# Mutating a minibinder against a phasin family protein

Our target was a phasin family protein from Bacteroidota, possibly a single domain of it.

Target sequence: MSFNIDAVVSDMASAIKDVTGSHWNKVKGTADQFLQNRKESLALIAELRITGELSEEKFKSRLQDEKLIAEAQLNALAVISKAIAQKAANAAIEVLEKAAKTALGSIL

Starting binder: QLSEEETKKEFRQIIQNRARRVLKLASSGVNSSKVRRLARIVLRLFRRLRRAMGEDDEEERELWRQLVRFLQ

The predicted pose of the binder on its target:
Amino acid sequence: MSFNIDAVVSDMASAIKDVTGSHWNKVKGTADQFLQNRKESLALIAELRITGELSEEKFKSRLQDEKLIAEAQLNALAVISKAIAQKAANAAIEVLEKAAKTALGSIL
Amino acid sequence: QLSEEETKKEFRQIIQNRARRVLKLASSGVNSSKVRRLARIVLRLFRRLRRAMGEDDEEERELWRQLVRFLQ
């Protein structure tokens, strides 16, 4: 079993890039800053889920909090719509969610 | 929904409880490579918690010291 937060964060950035498309150059700085600033919190949420210390329900709730932070920061740039900021935040956090669930599944 | 402060307190309690369980296993004579790996995981979690939350308390520092002693 291996959960690599640095690889996951890279994939999260790619998910934001894919959703924001032609606007990526304008949002990249903010996306990178969110991921850098939240990396340790995201890793904690994932690792506590993988170790079984955080229930699926609480895991999803904590990920929803991170989605809202990401969405707010991307939306504040005023270069993409709120709908696109939400979609980008959701896509990024889904990457982390899937990685944690895969790692958890490999130890069951 | 939990605030950031409530989330920090919850995560801190979870990690501290895990530390106490690992130390209990160690003190009961269970000193396998698996128990040592669990101790290293808990130390990593404490480090991440401090980086994410920016503080710790004396109880957490004592658990940290005991885990380090166990791994030496």

Every structure and binding outcome here came from prediction, and nothing was measured.

## Glu10→Gln

We began with Glu10→Gln, a predicted setback against the template, meaning the best design so far. In the binder's first helix, Glu10 had formed a salt bridge with target Lys58. Glutamine has a similar shape but no charge, and the mutant could not be placed reliably on the target. The charge probably mattered, and we kept the starting design.

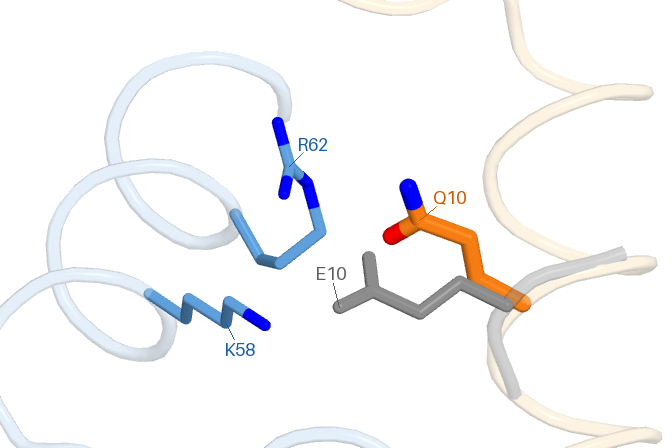
Binder Glu10→Gln near target Lys58 and Arg62, with the old side chain gray, the new one orange and target residues blue. The close-ups each come from a single predicted structure, whose polar contacts are dashed; some don't hold up in repeat predictions, and the text doesn't count them.

## Phe11→Ile and Ala52→Thr

With Phe11→Ile and Ala52→Thr, predicted affinity fell sharply, and the template stayed. Binder Phe11 had nestled against target Leu44, Ile45, Leu48, Leu54 and Arg62, while Ala52, in the second helix, touched target Glu40. No dependable complex emerged. Both replacements branch close to the backbone, which helices tend to dislike, but we could not blame either alone.

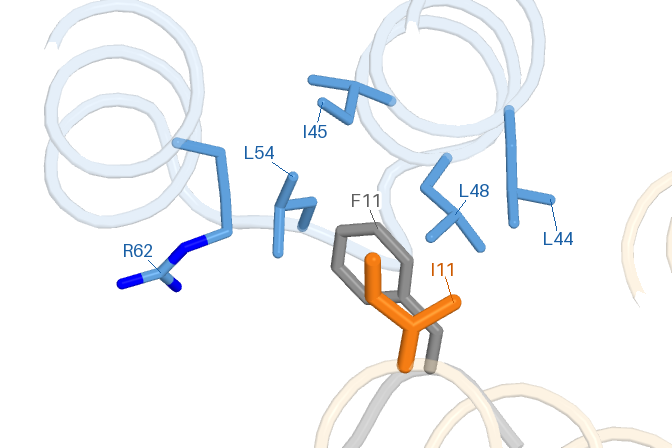
Binder Phe11→Ile among target Leu44, Ile45, Leu48, Leu54 and Arg62.

## Glu4→Ser, Leu49→Met and Ala52→Leu

The mutant carrying Glu4→Ser, Leu49→Met and Ala52→Leu was predicted to bind far worse, and was dropped. Binder Glu4 had paired with target Arg38, Leu49 had rested on target Leu44, and Ala52 on target Glu40. Losing a charge or crowding the second helix might have hurt, but the docking was too uncertain to tell.

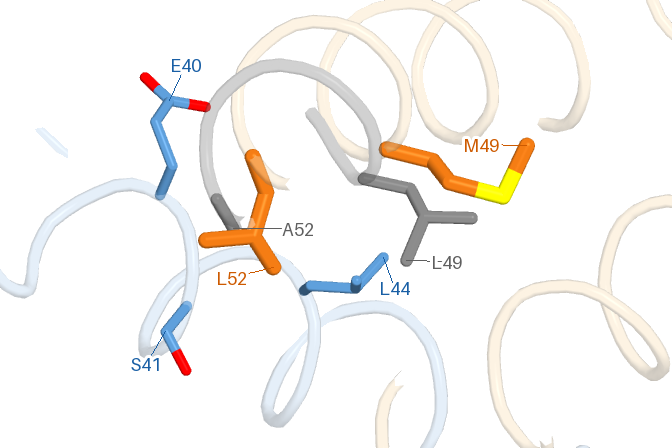
Binder Ala52→Leu and Leu49→Met beside target Glu40, Ser41 and Leu44.

## Leu38→Asn and Leu49→Phe

The computed verdict on Leu38→Asn with Leu49→Phe was an improvement, making this the template. Binder position 38 had no lasting target contact before or after. Phe49 lay against target Leu44, as leucine had, and binder Arg44 added packing against target Glu47. The larger ring may have filled the space better, though the two mutations were never separated.

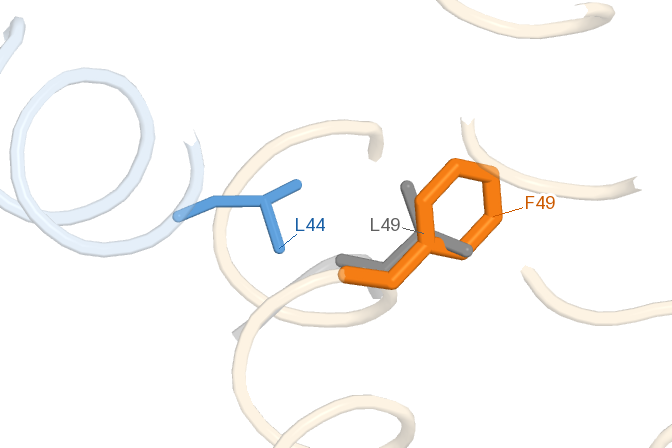
Binder Leu49→Phe next to target Leu44.

## Thr7→Lys, Arg44→His and Ala52→Val

For Thr7→Lys, Arg44→His and Ala52→Val, modelled affinity rose, and all three were carried forward. Binder Lys7 kept threonine's contact with target Arg62 and reached target Asp65 for a salt bridge. His44 still leaned on target Glu47, with a hydrogen bond replacing the salt bridge. Val52 stayed on target Glu40 and exchanged Ser41 for the hydrophobic Leu44.

Elsewhere, binder Ile41 met target Thr51, and binder Leu2 slipped from target Arg62. The new charge pair and the nonpolar contact were both plausible contributors.

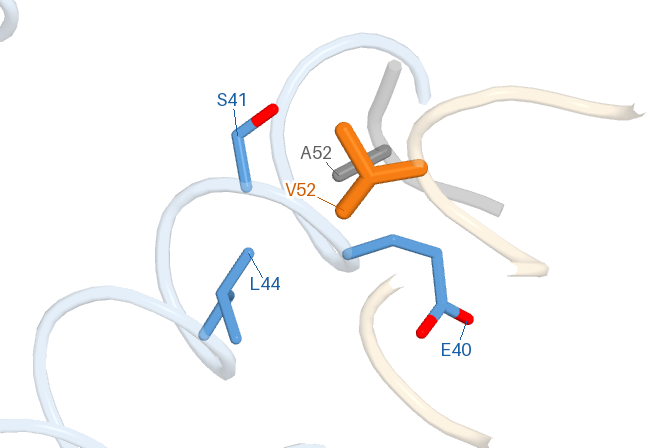
Binder Ala52→Val beside target Glu40, Ser41 and Leu44.

## Lys7→Leu and Ile14→Arg

Lys7→Leu with Ile14→Arg bound much worse in the prediction, so we kept the template. Leucine could not reproduce binder Lys7's bridge to target Asp65. Ile14 had lain against target Glu53, so arginine might seem a natural partner, but target Lys58 was also nearby and could have repelled it. Without a trustworthy structure, that remained conjecture.

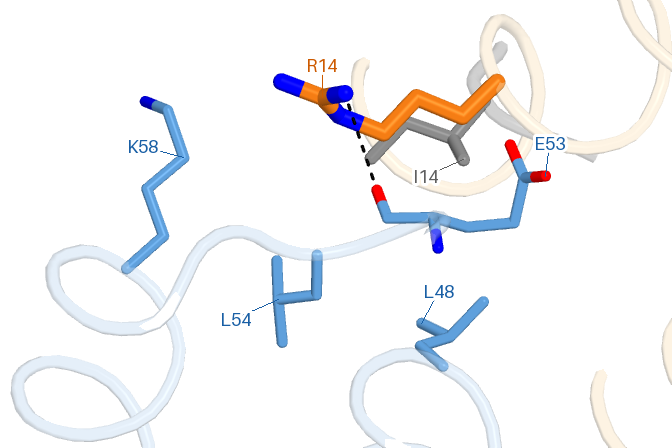
Binder Ile14→Arg near target Leu48, Glu53, Leu54 and Lys58.

## Lys7→Ser, Phe11→Tyr and Arg48→Tyr

Lys7→Ser, Phe11→Tyr and Arg48→Tyr amounted to a large predicted setback and were discarded. Binder Arg48 had bridged target Glu40 and Glu47 while lying across Ala43 and Leu44. This mutant removed that charge, removed the one facing target Asp65, and added a hydroxyl to the ring at binder position 11. Any of these could explain why it found no convincing placement.

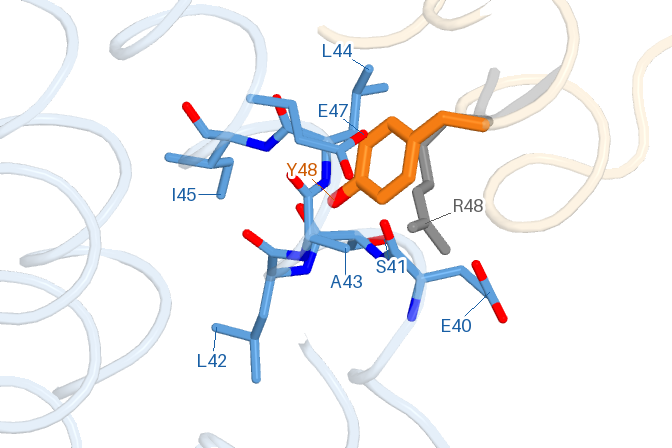
Binder Arg48→Tyr, laid onto the template's pose, with target Glu40, Ala43, Leu44, Glu47 and their neighbors.

## Phe11→Met, Arg48→His and Arg51→Lys

With Phe11→Met, Arg48→His and Arg51→Lys, expected affinity dropped steeply, and the template stood. Methionine replaced the binder's ring on the target's leucine patch, and lysine replaced an arginine resting on target Glu40. Histidine, short and mostly neutral, seemed unlikely to span target Glu40 and Glu47 as Arg48 had. The complex was too uncertain to apportion the loss.

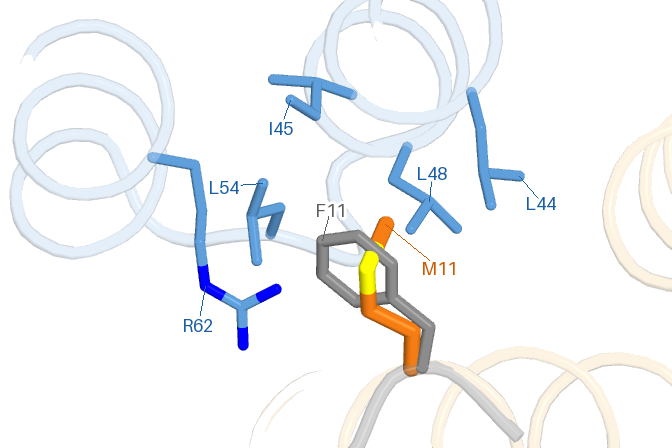
Binder Phe11→Met among target Leu44, Ile45, Leu48, Leu54 and Arg62.

## Val42→Thr

The Val42→Thr mutant was predicted to bind better and became the template. Neither side chain, in the binder's second helix, held a target contact. Binder Lys7 gained a backbone hydrogen bond with target Arg62, while binder Glu4, Ile41 and Leu45 let go of target Arg38, Thr51 and Glu47, respectively. These shifts did not explain the gain.

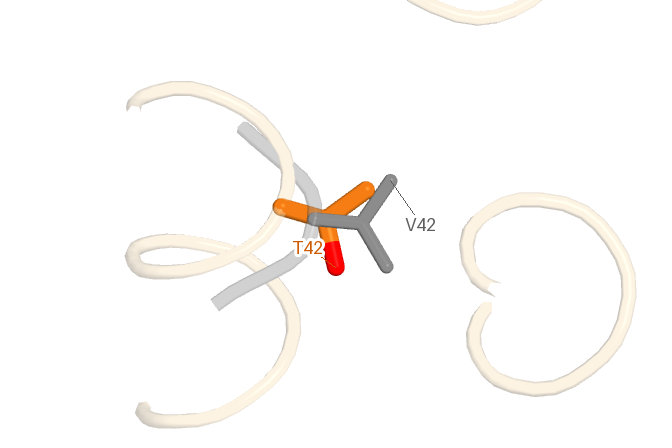
Binder Val42→Thr, with no target residue close enough to draw.

## Arg21→Lys

Arg21→Lys came out as a neutral change in the prediction, and we retained arginine. Binder Arg21 had formed a salt bridge with target Glu53, which lysine did not maintain. That bridge was apparently dispensable, perhaps because binder Arg18 also engaged the same glutamate.

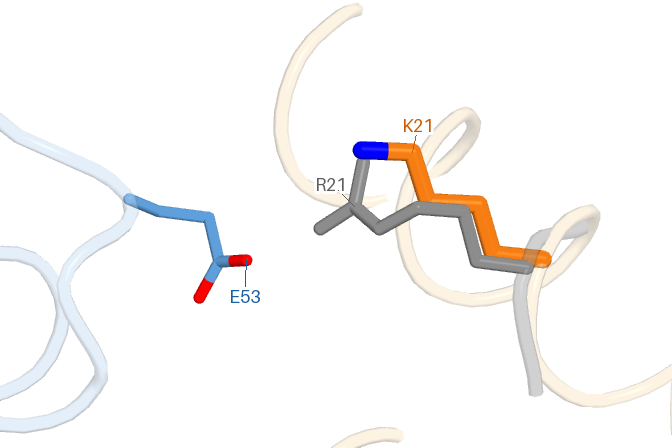
Binder Arg21→Lys near target Glu53.

## Leu2→Lys, Leu45→Pro and Arg51→Asn

For Leu2→Lys, Leu45→Pro and Arg51→Asn, computed affinity fell a long way, and none was kept. Binder Leu2 had only grazed target Arg62, but Leu45 had sat against target Leu48, and Arg51 had bridged to target Glu40. No reliable binding mode appeared. Proline inside a helix was an obvious suspect, since it lacks a backbone hydrogen-bond donor, though the lost charge could also have counted.

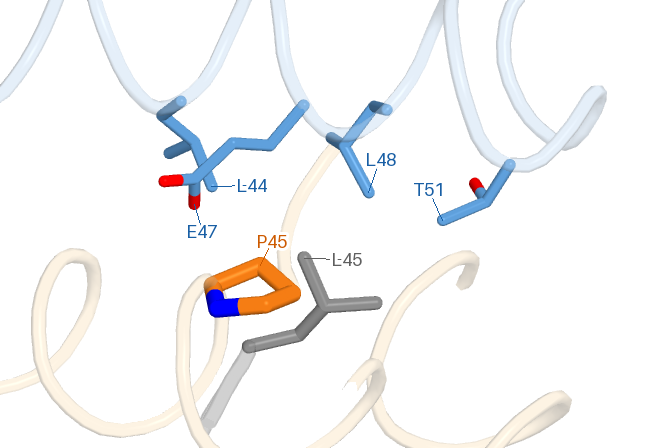
Binder Leu45→Pro facing target Leu44, Glu47, Leu48 and Thr51.

## Arg18→Leu, Arg21→Lys and Leu45→Gln

The mutant with Arg18→Leu, Arg21→Lys and Leu45→Gln was modelled as binding far worse, leaving the template in place. Both binder arginines had paired with target Glu53, and Leu45 had covered target Leu48. Lys21 alone had been tolerated, so suspicion fell on leaving Glu53 without either arginine, or on setting polar glutamine against leucine. The mutant's placement was too doubtful to decide.

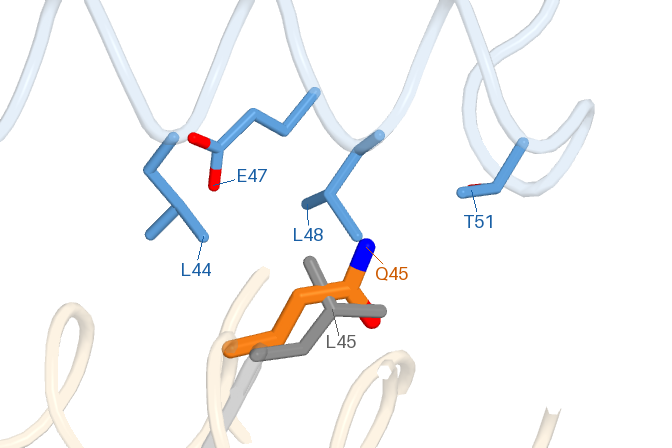
Binder Leu45→Gln facing target Leu44, Glu47, Leu48 and Thr51.

## Arg48→Glu

Arg48→Glu was, by prediction, a severe setback, and we rejected it. Here a single mutation sufficed to leave no credible complex. Binder Arg48 had bridged target Glu40 and Glu47, and glutamate would put a like charge beside both. Together with the tyrosine and histidine mutants, this suggested that the site called for a long, positive side chain.

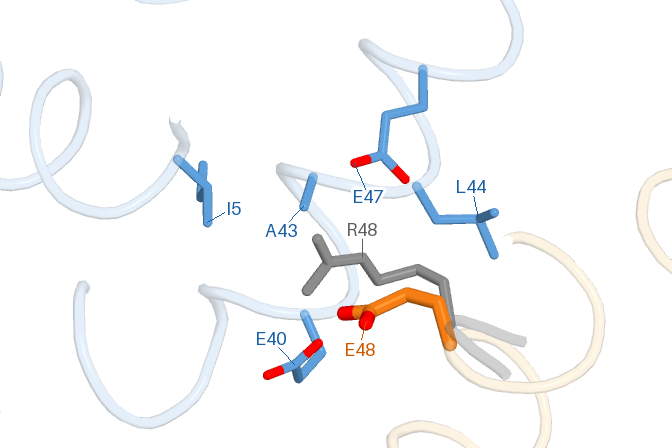
Binder Arg48→Glu, laid onto the template's pose, near target Ile5, Glu40, Ala43, Leu44 and Glu47.

## Glu10→Trp

With Glu10→Trp, predicted affinity fell heavily, so glutamate stayed. Binder Glu10 had by now been bridging both target Lys58 and Arg62. Tryptophan touched those two and Leu54 but could form no salt bridge. Binder Phe11 also lost target Ile45 and Leu54, and Lys7 lost its backbone hydrogen bond. As with glutamine, the missing negative charge was the likely problem, perhaps compounded here by bulk.

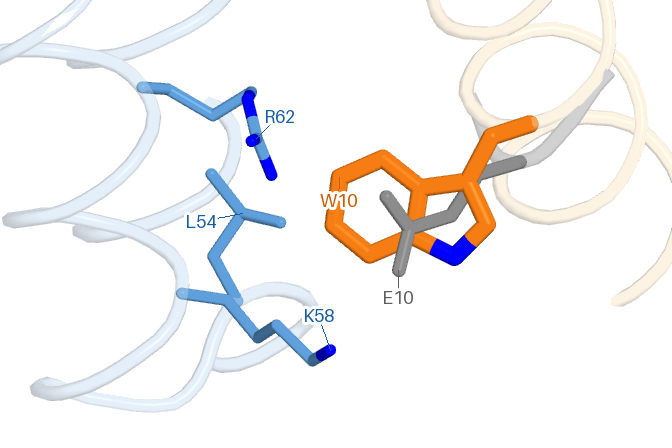
Binder Glu10→Trp against target Leu54, Lys58 and Arg62.

## Leu2→Thr and Phe49→Tyr

Leu2→Thr with Phe49→Tyr was expected to bind much worse and was set aside. Threonine gave up the binder's faint touch on target Arg62, while Tyr49 still rested on target Leu44. The added hydroxyl may have been awkward in nonpolar surroundings, but the contacts hardly accounted for so large a loss.

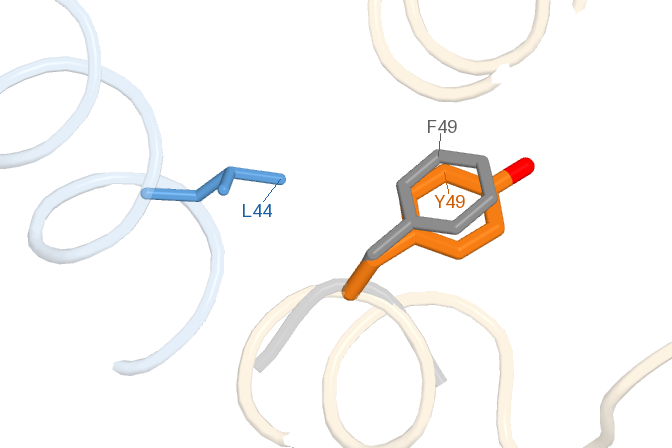
Binder Phe49→Tyr next to target Leu44.

## Phe11→Asp and Ile14→Leu

The prediction for Phe11→Asp with Ile14→Leu was an improvement, giving us a new template. Binder Asp11 gave up the ring's contacts with target Ile45 and Leu54, kept Leu44 and Leu48, and formed a salt bridge with Arg62. Leu14 rested on target Glu53, as isoleucine had.

Binder Ile15 now met target Leu48, and Leu45 regained target Glu47, while Phe49 left target Leu44 and Lys7 lost its backbone bond. Position 11 had looked like a hydrophobic anchor, yet a short polar partner for target Arg62 apparently served too. Leucine's liking for helices may also have helped, so we could not divide the credit.

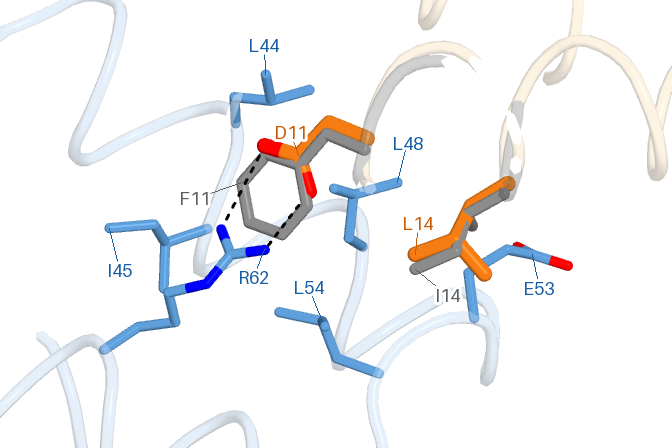
Binder Phe11→Asp and Ile14→Leu with target Leu44, Ile45, Leu48, Glu53, Leu54 and Arg62.

## Asp11→Ser, Val30→Ser and Val35→Thr

For Asp11→Ser, Val30→Ser and Val35→Thr, modelled affinity stayed level, and the template was unchanged. Binder Ser11 left the target's leucines and replaced the salt bridge to target Arg62 with a hydrogen bond, while Lys7 recovered its backbone bond. Binder positions 30 and 35 held no target contact either way. A full charge at position 11 therefore seemed optional.

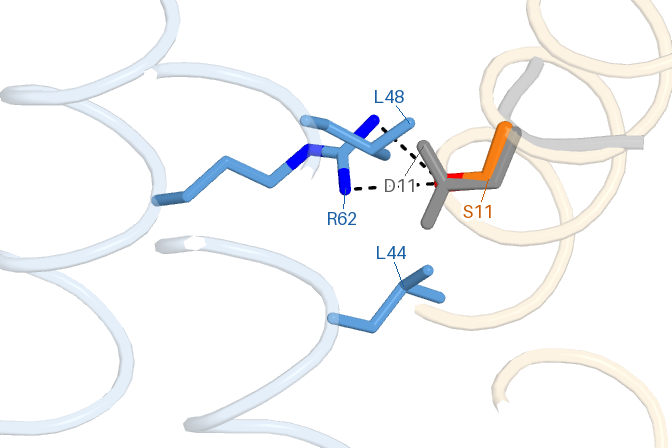
Binder Asp11→Ser near target Leu44, Leu48 and Arg62.

## Glu60→Asp, Glu62→Arg and Gln66→Ala

The mutant with Glu60→Asp, Glu62→Arg and Gln66→Ala was predicted to bind about equally and was not adopted. All three sat in the binder's third helix, without steady target contacts before or after. Binder Phe49 returned to target Leu44 as Ile15 left target Leu48, with no apparent net effect.

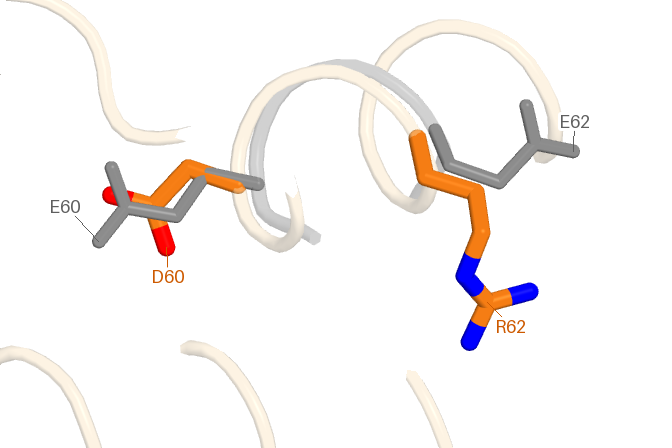
Binder Glu60→Asp and Glu62→Arg, with no target residue close enough to draw.

## Ser33→Ala and Glu62→Arg

Ser33→Ala with Glu62→Arg was computed to be neutral, so the template remained. Neither binder position, in the second and third helices respectively, engaged the target in either form. That probably explained why even a charge reversal passed unnoticed.

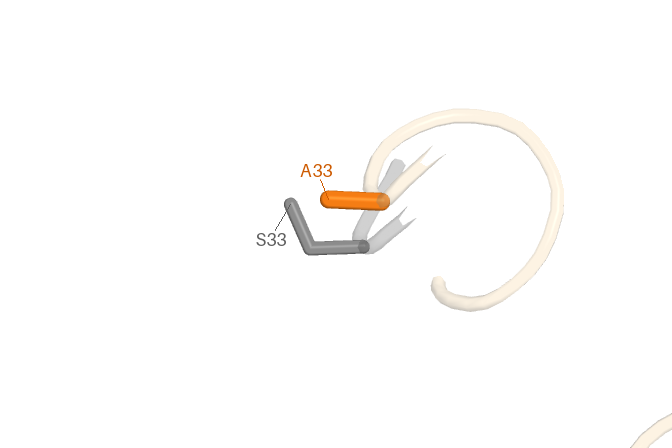
Binder Ser33→Ala, with no target residue close enough to draw.

## The final design

The best design overall was the template produced by Phe11→Asp and Ile14→Leu. It also carried Thr7→Lys, Leu38→Asn, Val42→Thr, Arg44→His, Leu49→Phe and Ala52→Val. It was predicted to bind far better than the starting binder, with a confidently modelled interface.

Final binder: QLSEEEKKKEDRQLIQNRARRVLKLASSGVNSSKVRRNARITLHLFRRFRRVMGEDDEEERELWRQLVRFLQ

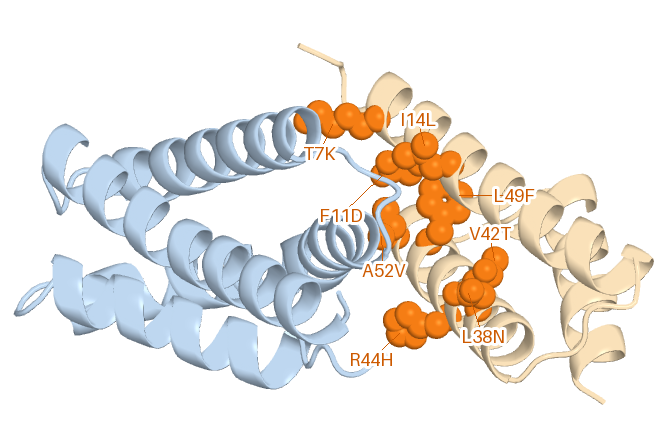
The whole final complex, with the target pale blue, the binder pale orange and side chains that differ from the start as orange spheres.

## What this target wanted

The predictions favored two helices that matched the target's charges around a hydrophobic patch. The clearest preferences were for binder Arg48, spanning target Glu40 and Glu47, and binder Glu10, facing target Lys58 and Arg62. Evidence from combined mutations also supported Lys7 toward target Asp65, Arg18 toward target Glu53, and a short polar residue at position 11 toward target Arg62.

Nonpolar binder residues Ile15, Leu45 and Val52 covered target Leu48 and Leu44. Binder Leu14 lay on target Glu53, His44 hydrogen-bonded to target Glu47, and Arg51 rested on target Glu40. Phe49 and Thr42 belonged to favored designs despite lacking steady contacts in the final one, while the tested third-helix positions were tolerant.

Above all, the predictions argued against removing the charge at binder position 10 or reversing it at 48. Less certainly, they disfavored proline or glutamine at 45, tyrosine at 49, arginine at 14, and leaving target Glu53 without an arginine partner.